# Designing a minibinder against a GFA family protein from Tateyamaria

Target sequence: MTRYMHSPILIGCKIAGPMRSRKVTVRFWQLGRIYLLQTSQRRSAMSRSGSCICGAVKFTITEPVTETGACHCSMCRKWSGGVFMGIQVPKGGMQIEGEDNLTVYTSSEWAERAFCKTCGSSVFYRVTAPGPLNGEMHVGMGTLTDPSGIPLTGELYIDLKPDGYAFAGEGRHQMTDAEVTAMFSASPQEHP

Starting binder: EDERFEKFLEAVAQAIRNRDLDKLEAAVEAFRKKYGPETEASKALYRMLKFAKSKNPKGFFRFPMSFLFAPLMLLLAKLRKKKQ

Predicted starting complex, target first:
């Protein structure tokens, strides 16, 4: 009988390092509410960067990152291995290094999904439908180096969420499969 | 006019990006007035607006609406082509 005495997943979790250098605001804990509020607003407006697991694909989001949304549909669950937590990025709002290491899958008539060909990390969903949303991306929040301070503001296909968990908090916008289907009532397209 | 139709869809998309529910409502109502409330495009846009108003009237989240708006645009383009 062989036994596994190692846990390489636990060892590999060093990536979430202590990146919190907020000492400029914490050291003056009573200095003023206005200064703390300004610092918080600037943090919400700052650019964010990230990568796939192996680092072959790196990116910088040059637009403010202010929220994330969750999609519980079966395609998003299969693609992400859980729930897809997306960050909307407008066309031209992200610089990507190592694009040659992405594999792109045409997932629908209106969108494609990109993942690292080496490590399999799901990086972004991109709109391919013609029109004003063409080129908009939804970047996986889990690929950010620092995902802190990004509120979850909405959930799609909430009735397709596995029943073993729920996100904490209240008041998020939630949309069922039936509500999504009703928006496309003229379409013959079936939703996964 | 095709040019005006696309400018309208741009107004809807920008209202979604900017989380501006008042501008989204104005853009959708202008579309319904221009193209008639009974068209499939008007009905689909109105259902989207009604859902956005009912679920989060204080704040407008981006992810579910913009994530869904791309397939709606493809549907609308197909419906315009059929009515040519």
């Amino acid at each position: 009988m062989t036994r596994y005495m190692h846990s390489p997943i636990l060892i590999g979790c060093k990536i979430a390092g202590p990146m919190r250098s907020r000492k400029v605001t914490v050291r003056f804990w009573q200095l003023g509410r206005i200064y703390l509020l300004q610092t918080s607003q600037r943090r919400s407006a700052m650019s964010r960067s990230g990568s796939c697991i192996c680092g072959a694909v790196k990116f910088t989001i040059t637009e403010p990152v202010t929220e994330t949304g969750a999609c519980h549909c079966s395609m998003c669950r299969k693609w992400s291995g859980g729930v897809f937590m997306g960050i909307q990025v407008p066309k031209g709002g992200m610089q990507i290094e190592g694009e040659d290491n992405l594999t792109v899958y045409t997932s629908s008539e209106w969108a494609e999904r990109a993942f690292c060909k080496t490590c399999g990390s799901s990086v972004f969903y991109r709109v391919t439908a013609p029109g004003p949303l063409n080129g908009e991306m939804h970047v996986g929040m889990g690929t950010l180096t620092d995902p802190s301070g990004i509120p979850l503001t909405g959930e799609l296909y909430i009735d397709l969420k596995p029943d073993g968990y729920a996100f904490a908090g209240e008041g998020r916008h939630q949309m069922t499969d039936a509500e999504v289907t009703a928006m496309f009532s003229a379409s013959p397209q079936e939703h996964p | 006019e095709d040019e005006r139709f696309e400018k309208f869809l741009e107004a809807v998309a920008q209202a979604i990006r900017n989380r501006d529910l008042d501008k989204l409502e104005a853009a959708v109502e202008a579309f319904r007035k221009k193209y008639g409330p009974e068209t499939e495009a008007s009905k689909a846009l109105y259902r989207m607006l009604k859902f956005a108003k009912s679920k989060n009237p204080k704040g407008f989240f981006r992810f579910p609406m913009s994530f869904l708006f791309a397939p709606l645009m493809l549907l609308l383009a197909k419906l315009r082509k059929k009515k040519q």

All structures and binding effects here are computed predictions, not measurements.

## Trial 1: Arg62 to Ser, Leu72 to Ala, Met73 to Gly

Q: What follows from shrinking three binder side chains?

A: Predicted binding is greatly reduced, leaving the starting design as the running best. No reliable pose emerges. Loop residue Arg62 originally touches target Glu67, while Leu72 and Met73 in helix 4 cover target Phe184 and Gly131 to Leu133. Smaller residues probably surrender this packing, and glycine may loosen the helix.

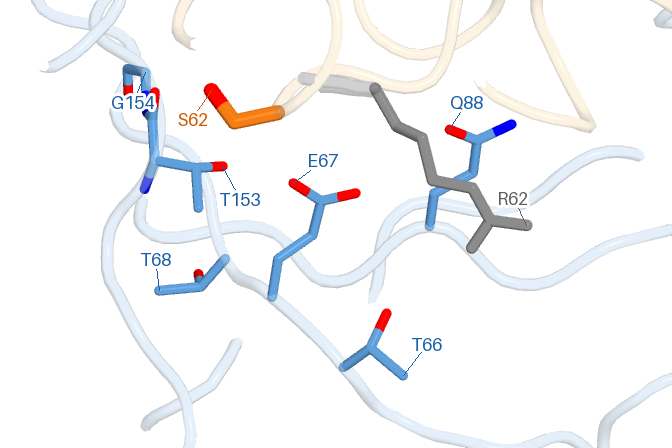
Arg62 to Ser, overlaid on the earlier pose near target Glu67 and Thr153, with the old side chain gray, the new orange and target residues blue. Only one of the repeated predictions is pictured each time, with dashes for its possible hydrogen bonds; only those that persist from model to model count as bonds in the text.

## Trial 2: Phe67 to Ile, Leu68 to Val, Ala77 to Tyr

Q: How does redistributing bulk along helix 4 fare?

A: The modelled interface improves greatly, making this the running best. Ile67 keeps phenylalanine's contacts with target Tyr125, His138 and Leu156. Position 68 shifts from target Met175, Val180 and Phe184 to Leu156 and Met183. Tyr77 reaches target Pro130 and Gly131, where alanine had no lasting contact. Rings stack well on proline, though no replacement can be credited alone.

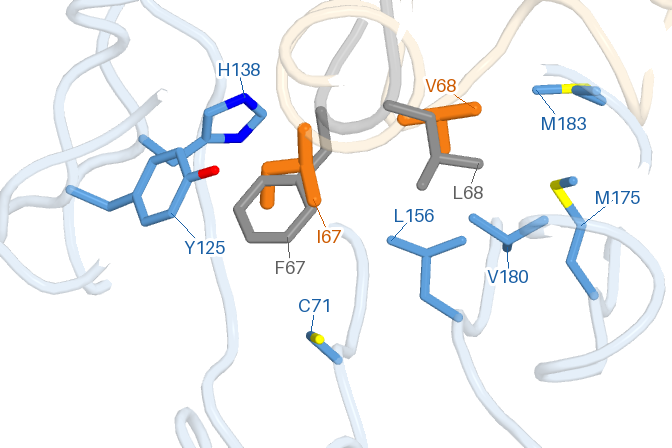
Phe67 to Ile and Leu68 to Val, near target Tyr125, His138, Leu156 and Met183.

## Trial 3: Arg19 to Val, Ala44 to Ile, Leu74 to Ile, Lys78 to Leu

Q: What does this more hydrophobic set do?

A: It is predicted to destabilize the complex severely and is discarded. The binder cannot be placed reliably. Arg19 and Lys78 formed salt bridges with target Glu67 and Glu109, which hydrocarbon side chains cannot replace, a plausible cause.

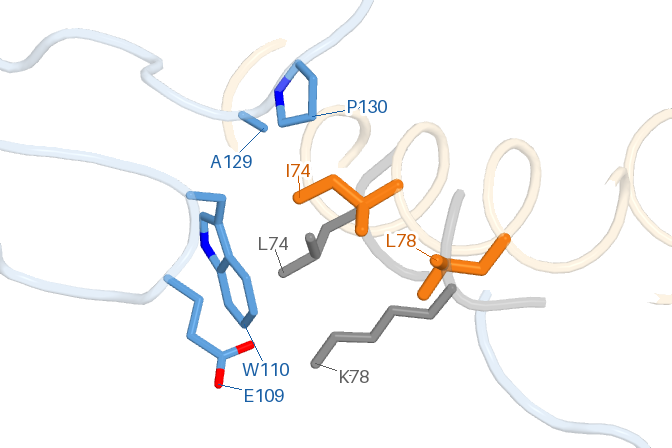
Leu74 to Ile and Lys78 to Leu, near target Glu109 and Trp110.

## Trial 4: Glu6 to Ser, Arg47 to Val, Leu74 to Tyr, Leu75 to Glu

Q: How does the complex respond to these shifts in charge and size?

A: The modelled interface deteriorates sharply, so the running best stands. Position 75 trades packing on target Phe184 for a negative charge near target Glu109, probably causing repulsion. Tyr74 adds target Ala129, but binder Ala70 loses target Trp110, and Val47 touches target Ala186 instead of Glu190.

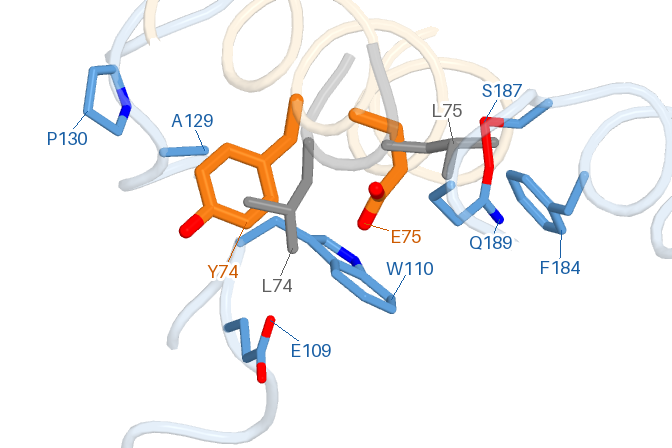
Leu74 to Tyr and Leu75 to Glu, near target Glu109, Trp110 and Phe184.

## Trial 5: Arg17 to Ile, Arg47 to Trp, Phe60 to Tyr, Arg62 to Ala

Q: What happens when three arginines are replaced together?

A: Predicted binding is greatly reduced, and nothing is kept. No dependable pose remains. Arg17 in helix 1 supplied a hydrogen bond to the target's Pro132 backbone and a salt bridge to its Glu136. Isoleucine can make neither, which may contribute.

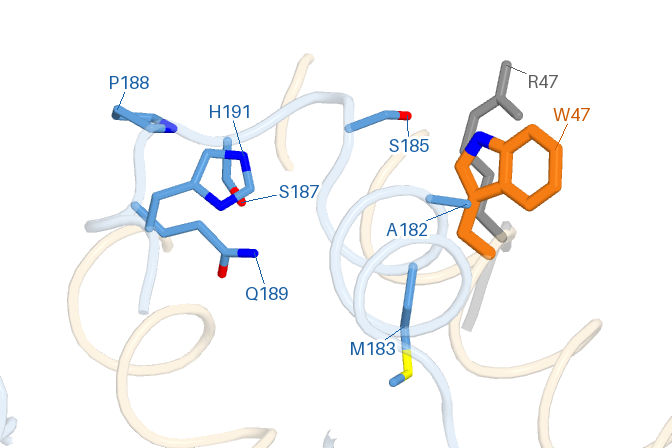
Arg47 to Trp, near target Ala182, Met183 and Ser185.

## Trial 6: Arg19 to Ala, Lys43 to Ile, Ser66 to Arg

Q: What comes of removing one arginine and adding another?

A: The modelled interface deteriorates, and the variant is dropped. Arg66 pairs with target Glu136 but gives up serine's hydrogen bond to target His138. Binder Arg17 loses its own bridge to that glutamate, suggesting competition. Ala19 also forfeits the bridge to target Glu67, while Ile43 gains target His191.

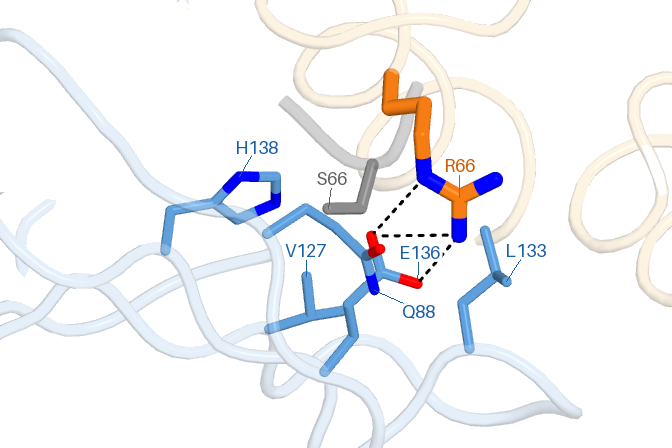
Ser66 to Arg, near target Gln88, Glu136 and His138.

## Trial 7: Lys43 to Arg, Phe69 to Leu, Leu74 to Val

Q: How do these conservative replacements fare?

A: Predicted binding is improved, and all three enter the running best. Val74 keeps target Glu109 and Trp110 and exchanges Pro130 for Ala129. Position 69 leaves target Met183 and only grazes Leu133, while position 43 has no persistent contact either way. The contacts do not clearly explain the gain.

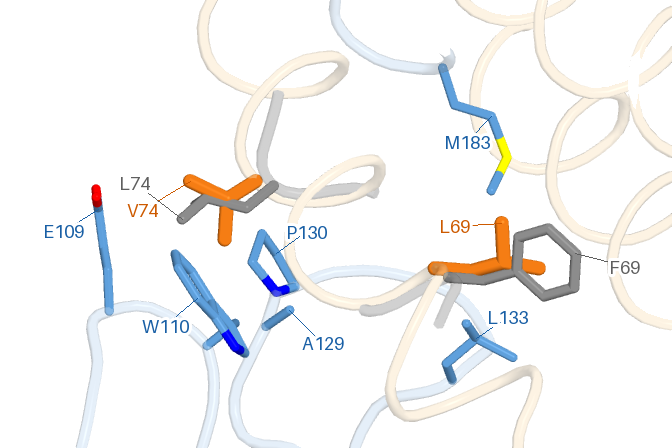
Leu74 to Val and Phe69 to Leu, near target Trp110, Ala129, Leu133 and Met183.

## Trial 8: Ala44 to Leu, Phe51 to Val, Lys55 to Phe, Met65 to Tyr

Q: What does rearranging the aromatic residues do?

A: It is predicted to stabilize the complex, giving a new running best. Val51 in helix 3 retains only target Met183. Loop residue Phe55 takes over packing on target Met175, giving up lysine's bonds to target Gln174 and Glu179. Binder Phe60 joins it, and methionine's flexible, nonpolar chain suits such rings.

Tyr65 hydrogen-bonds to target Gln88, which methionine only brushed, and binder Arg47 gains a salt bridge to target Glu190. Any of these may contribute.

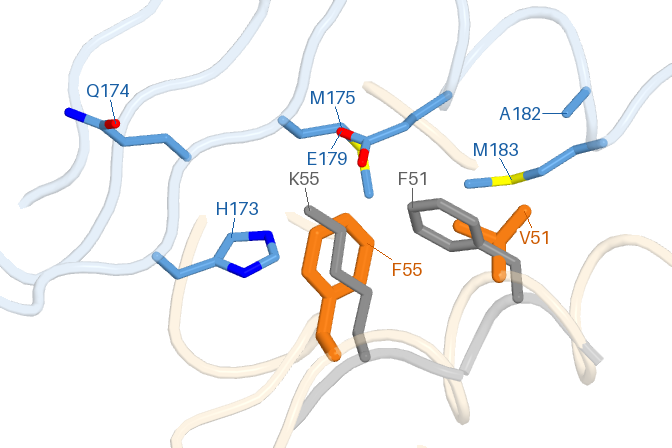
Phe51 to Val and Lys55 to Phe, near target Met175, Glu179 and Met183.

## Trial 9: Gly59 to Leu, Val74 to Glu, Lys78 to Arg

Q: What is the effect of a larger loop residue and altered helix 4 charges?

A: Predicted binding is sharply reduced, so the running best stays. Arg78 preserves the bridge to target Glu109, but Glu74 brings a like charge beside it and loses valine's packing, a likely penalty. Leu59 gains packing on target Thr153 and His173, while the binder's bonds to target Gln88 and Glu190 disappear.

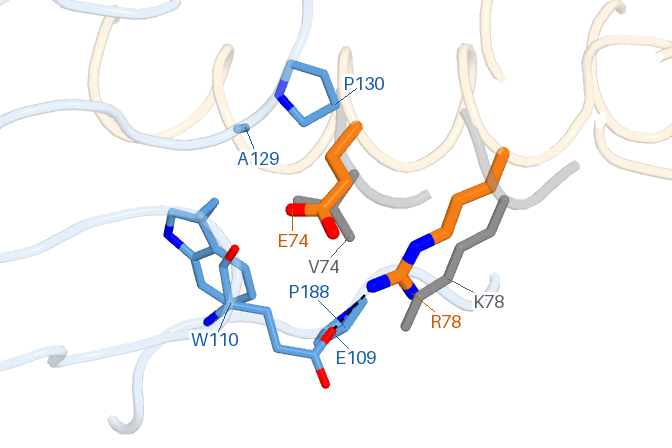
Val74 to Glu and Lys78 to Arg, near target Glu109 and Trp110.

## Trial 10: Glu40 to Tyr, Lys58 to Leu, Arg62 to Gln, Ile67 to Val

Q: What follows from removing three charges and trimming position 67?

A: The modelled interface deteriorates greatly, and the set is rejected. Tyr40 loses glutamate's hydrogen bond to target His191, neutral Gln62 loses the salt bridge to target Glu67, and Val67 no longer reaches target Leu156. The losses may add up.

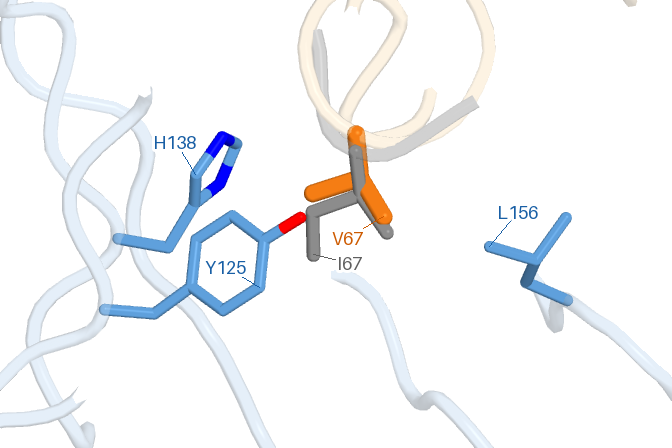
Ile67 to Val, near target Tyr125, His138 and Leu156.

## Trial 11: Arg47 to Val, Gly59 to Gln, Arg62 to Gln, Ile67 to Val

Q: How do Gln62 and Val67 fare with different partners?

A: Predicted binding is reduced, though less severely, and the running best holds. Val67 keeps target Leu156 here, so valine need not lose that contact. Gln59 adds a backbone hydrogen bond to target His173, apparently too little to offset losing the arginines' bridges to target Glu190 and Glu67.

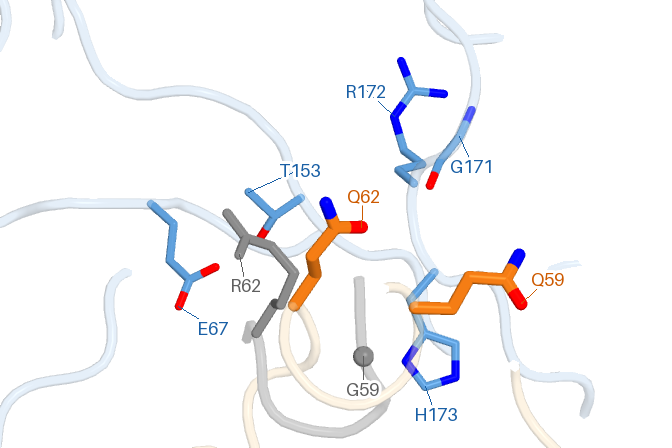
Arg62 to Gln and Gly59 to Gln, near target Glu67, Thr153 and His173.

## Trial 12: Phe60 to Tyr, Phe63 to Lys, Ile67 to Leu, Tyr77 to Phe

Q: What happens when one charge accompanies three conservative replacements?

A: The set is predicted to destabilize the complex greatly and is abandoned. No trustworthy pose results. Loop residue Phe63 lay against target Gly154, Glu155 and His173. Lysine lacks its flat face and is costly to bury, making it a plausible but unproven cause.

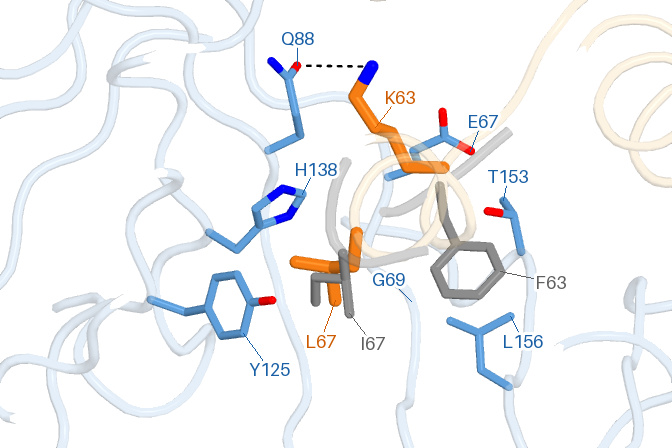
Phe63 to Lys and Ile67 to Leu, near target Tyr125, His138, Thr153 and Leu156.

## Trial 13: Phe60 to Asn, Ala70 to Phe, Met73 to Phe

Q: What does moving aromatic bulk from the loop into helix 4 do?

A: Predicted binding is greatly reduced, leaving the running best in place. The binder's position becomes uncertain. Ala70 sat against target Trp110 and Val127, where a ring may not fit. Polar Asn60 is also a poor substitute for phenylalanine against target Met175 and Met183.

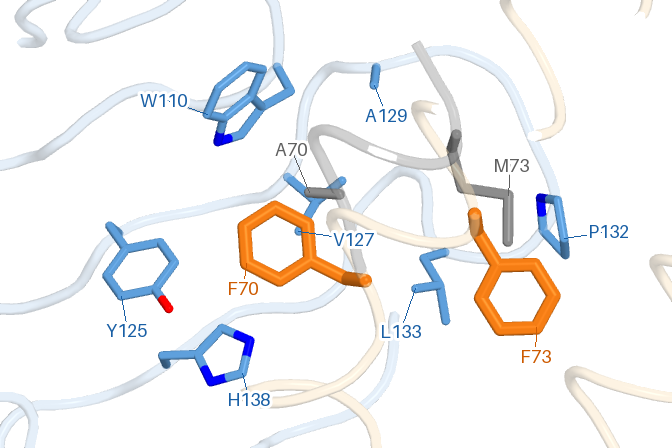
Ala70 to Phe and Met73 to Phe, near target Trp110, Val127 and Leu133.

## Trial 14: Leu9 to Ser, Ala13 to Ile, Ile67 to Leu

Q: How does reshaping helix 1 and position 67 fare?

A: The modelled interface deteriorates, and nothing carries forward. Leu67 keeps isoleucine's partners. Ser9 releases target Pro132, while bulkier Ile13 stays against it, perhaps displacing helix 1. The pose shifts, and binder Arg17 and Arg19 lose their salt bridges.

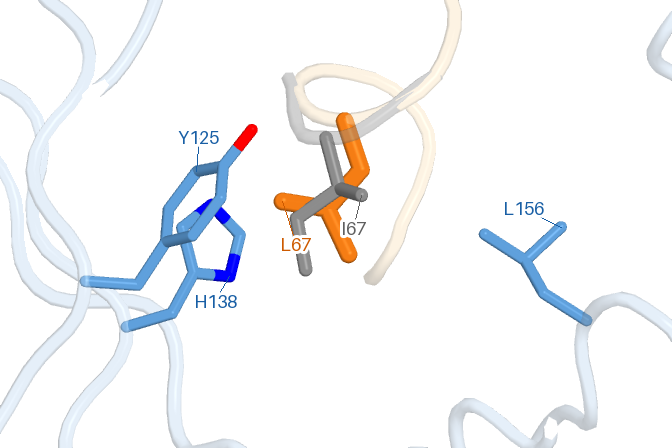
Ile67 to Leu, near target Tyr125, His138 and Leu156.

## Trial 15: Glu10 to Gln, Phe63 to Met, Tyr77 to Leu

Q: What comes of exchanging two rings for nonaromatic chains?

A: Predicted binding is reduced, so the variant is set aside. Met63 loses target Glu155 but adds Leu156, Gln174 and Met175. Leu77 keeps target Pro130 and loses Gly131. Flat rings may fit these surfaces better, even where a flexible chain touches more residues.

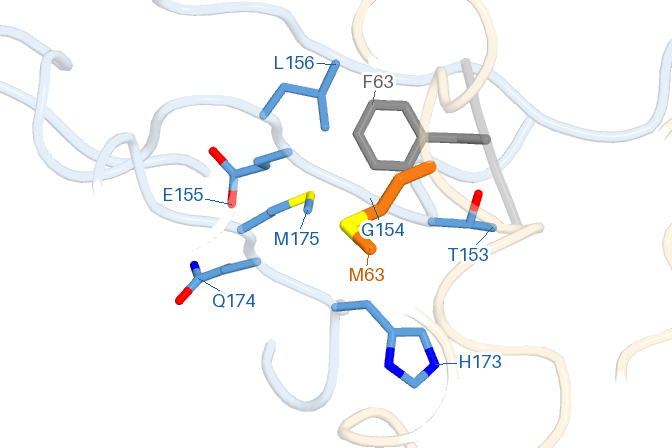
Phe63 to Met, near target Gly154, Leu156, His173 and Met175.

## Trial 16: Val51 to Leu, Phe63 to His, Leu69 to Phe

Q: What do a polar ring and two larger hydrophobic residues do?

A: They are predicted to destabilize the complex greatly and are not kept. His63 only skims target Gly154 and Glu155 and loses His173, suggesting that this site prefers a nonpolar ring. Leu51 adds target Glu179, and Phe69 moves from target Leu133 to Met183.

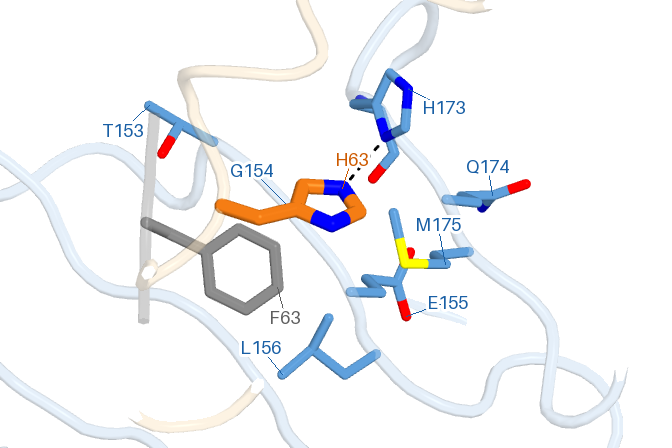
Phe63 to His, near target Gly154, Glu155 and His173.

## Trial 17: Ala70 to Leu, Leu72 to Ile, Lys78 to Pro

Q: How does helix 4 respond to these replacements?

A: The modelled interface deteriorates severely, and the running best stands. No credible pose forms. Leu70 may crowd target Trp110 and Val127, as suspected for phenylalanine. Pro78 cannot bridge to target Glu109 and may disrupt the helix.

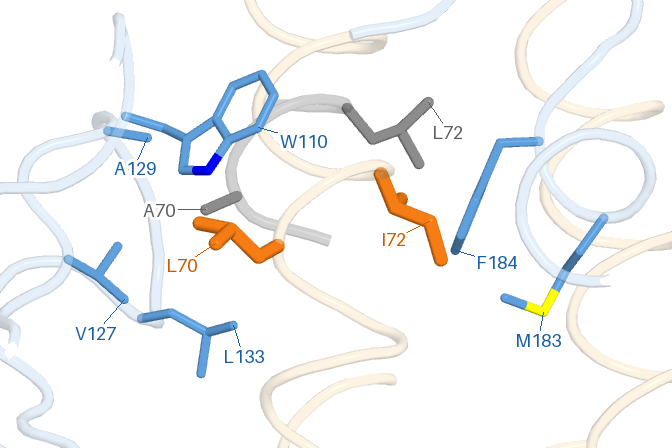
Ala70 to Leu and Leu72 to Ile, near target Trp110, Val127 and Phe184.

## The overall best design

The best design combines the replacements from trials 2, 7 and 8. Its modelled interface is confident, and predicted binding is greatly improved over the start.

Final binder: EDERFEKFLEAVAQAIRNRDLDKLEAAVEAFRKKYGPETEASRLLYRMLKVAKSFNPKGFFRFPYSIVLAPLMVLLYKLRKKKQ

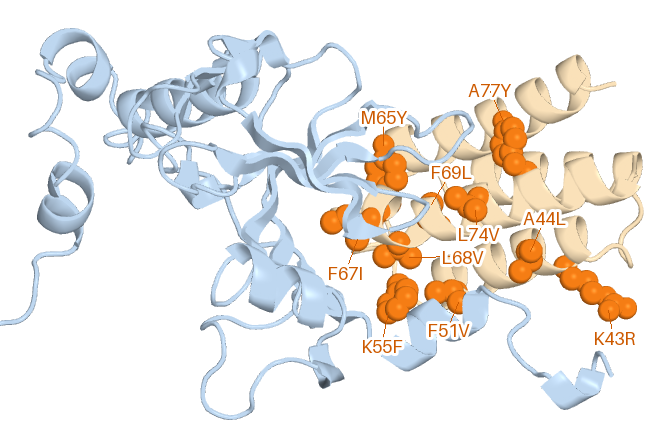
The whole final complex, with the target pale blue, the binder pale orange and side chains differing from the start as orange spheres.

## What this target wants from a binder

Every trial combines replacements, so individual preferences are inferences. The predictions favor a largely hydrophobic helix 4: Ile67 against target Tyr125, His138 and Leu156, compact Val68 and Val74, small Ala70 beside target Trp110, and Pro71 and Leu72 on target Phe184. Binder Leu9, Ala13 and Met73 cover target Pro132.

They favor phenylalanines at binder positions 55 and 60 against target Met175 and at 63 against target Gly154 and His173. Tyr65 suits target Gln88, and Tyr77 suits target Pro130.

Positive charges at binder positions 17, 19, 47, 62 and 78 meet target Glu136, Glu67, Glu190, Glu67 again and Glu109, respectively. The predictions favor keeping these bridges and avoiding acids at binder positions 74 and 75, bulk at 70, polar residues at 63 and a competing arginine at 66.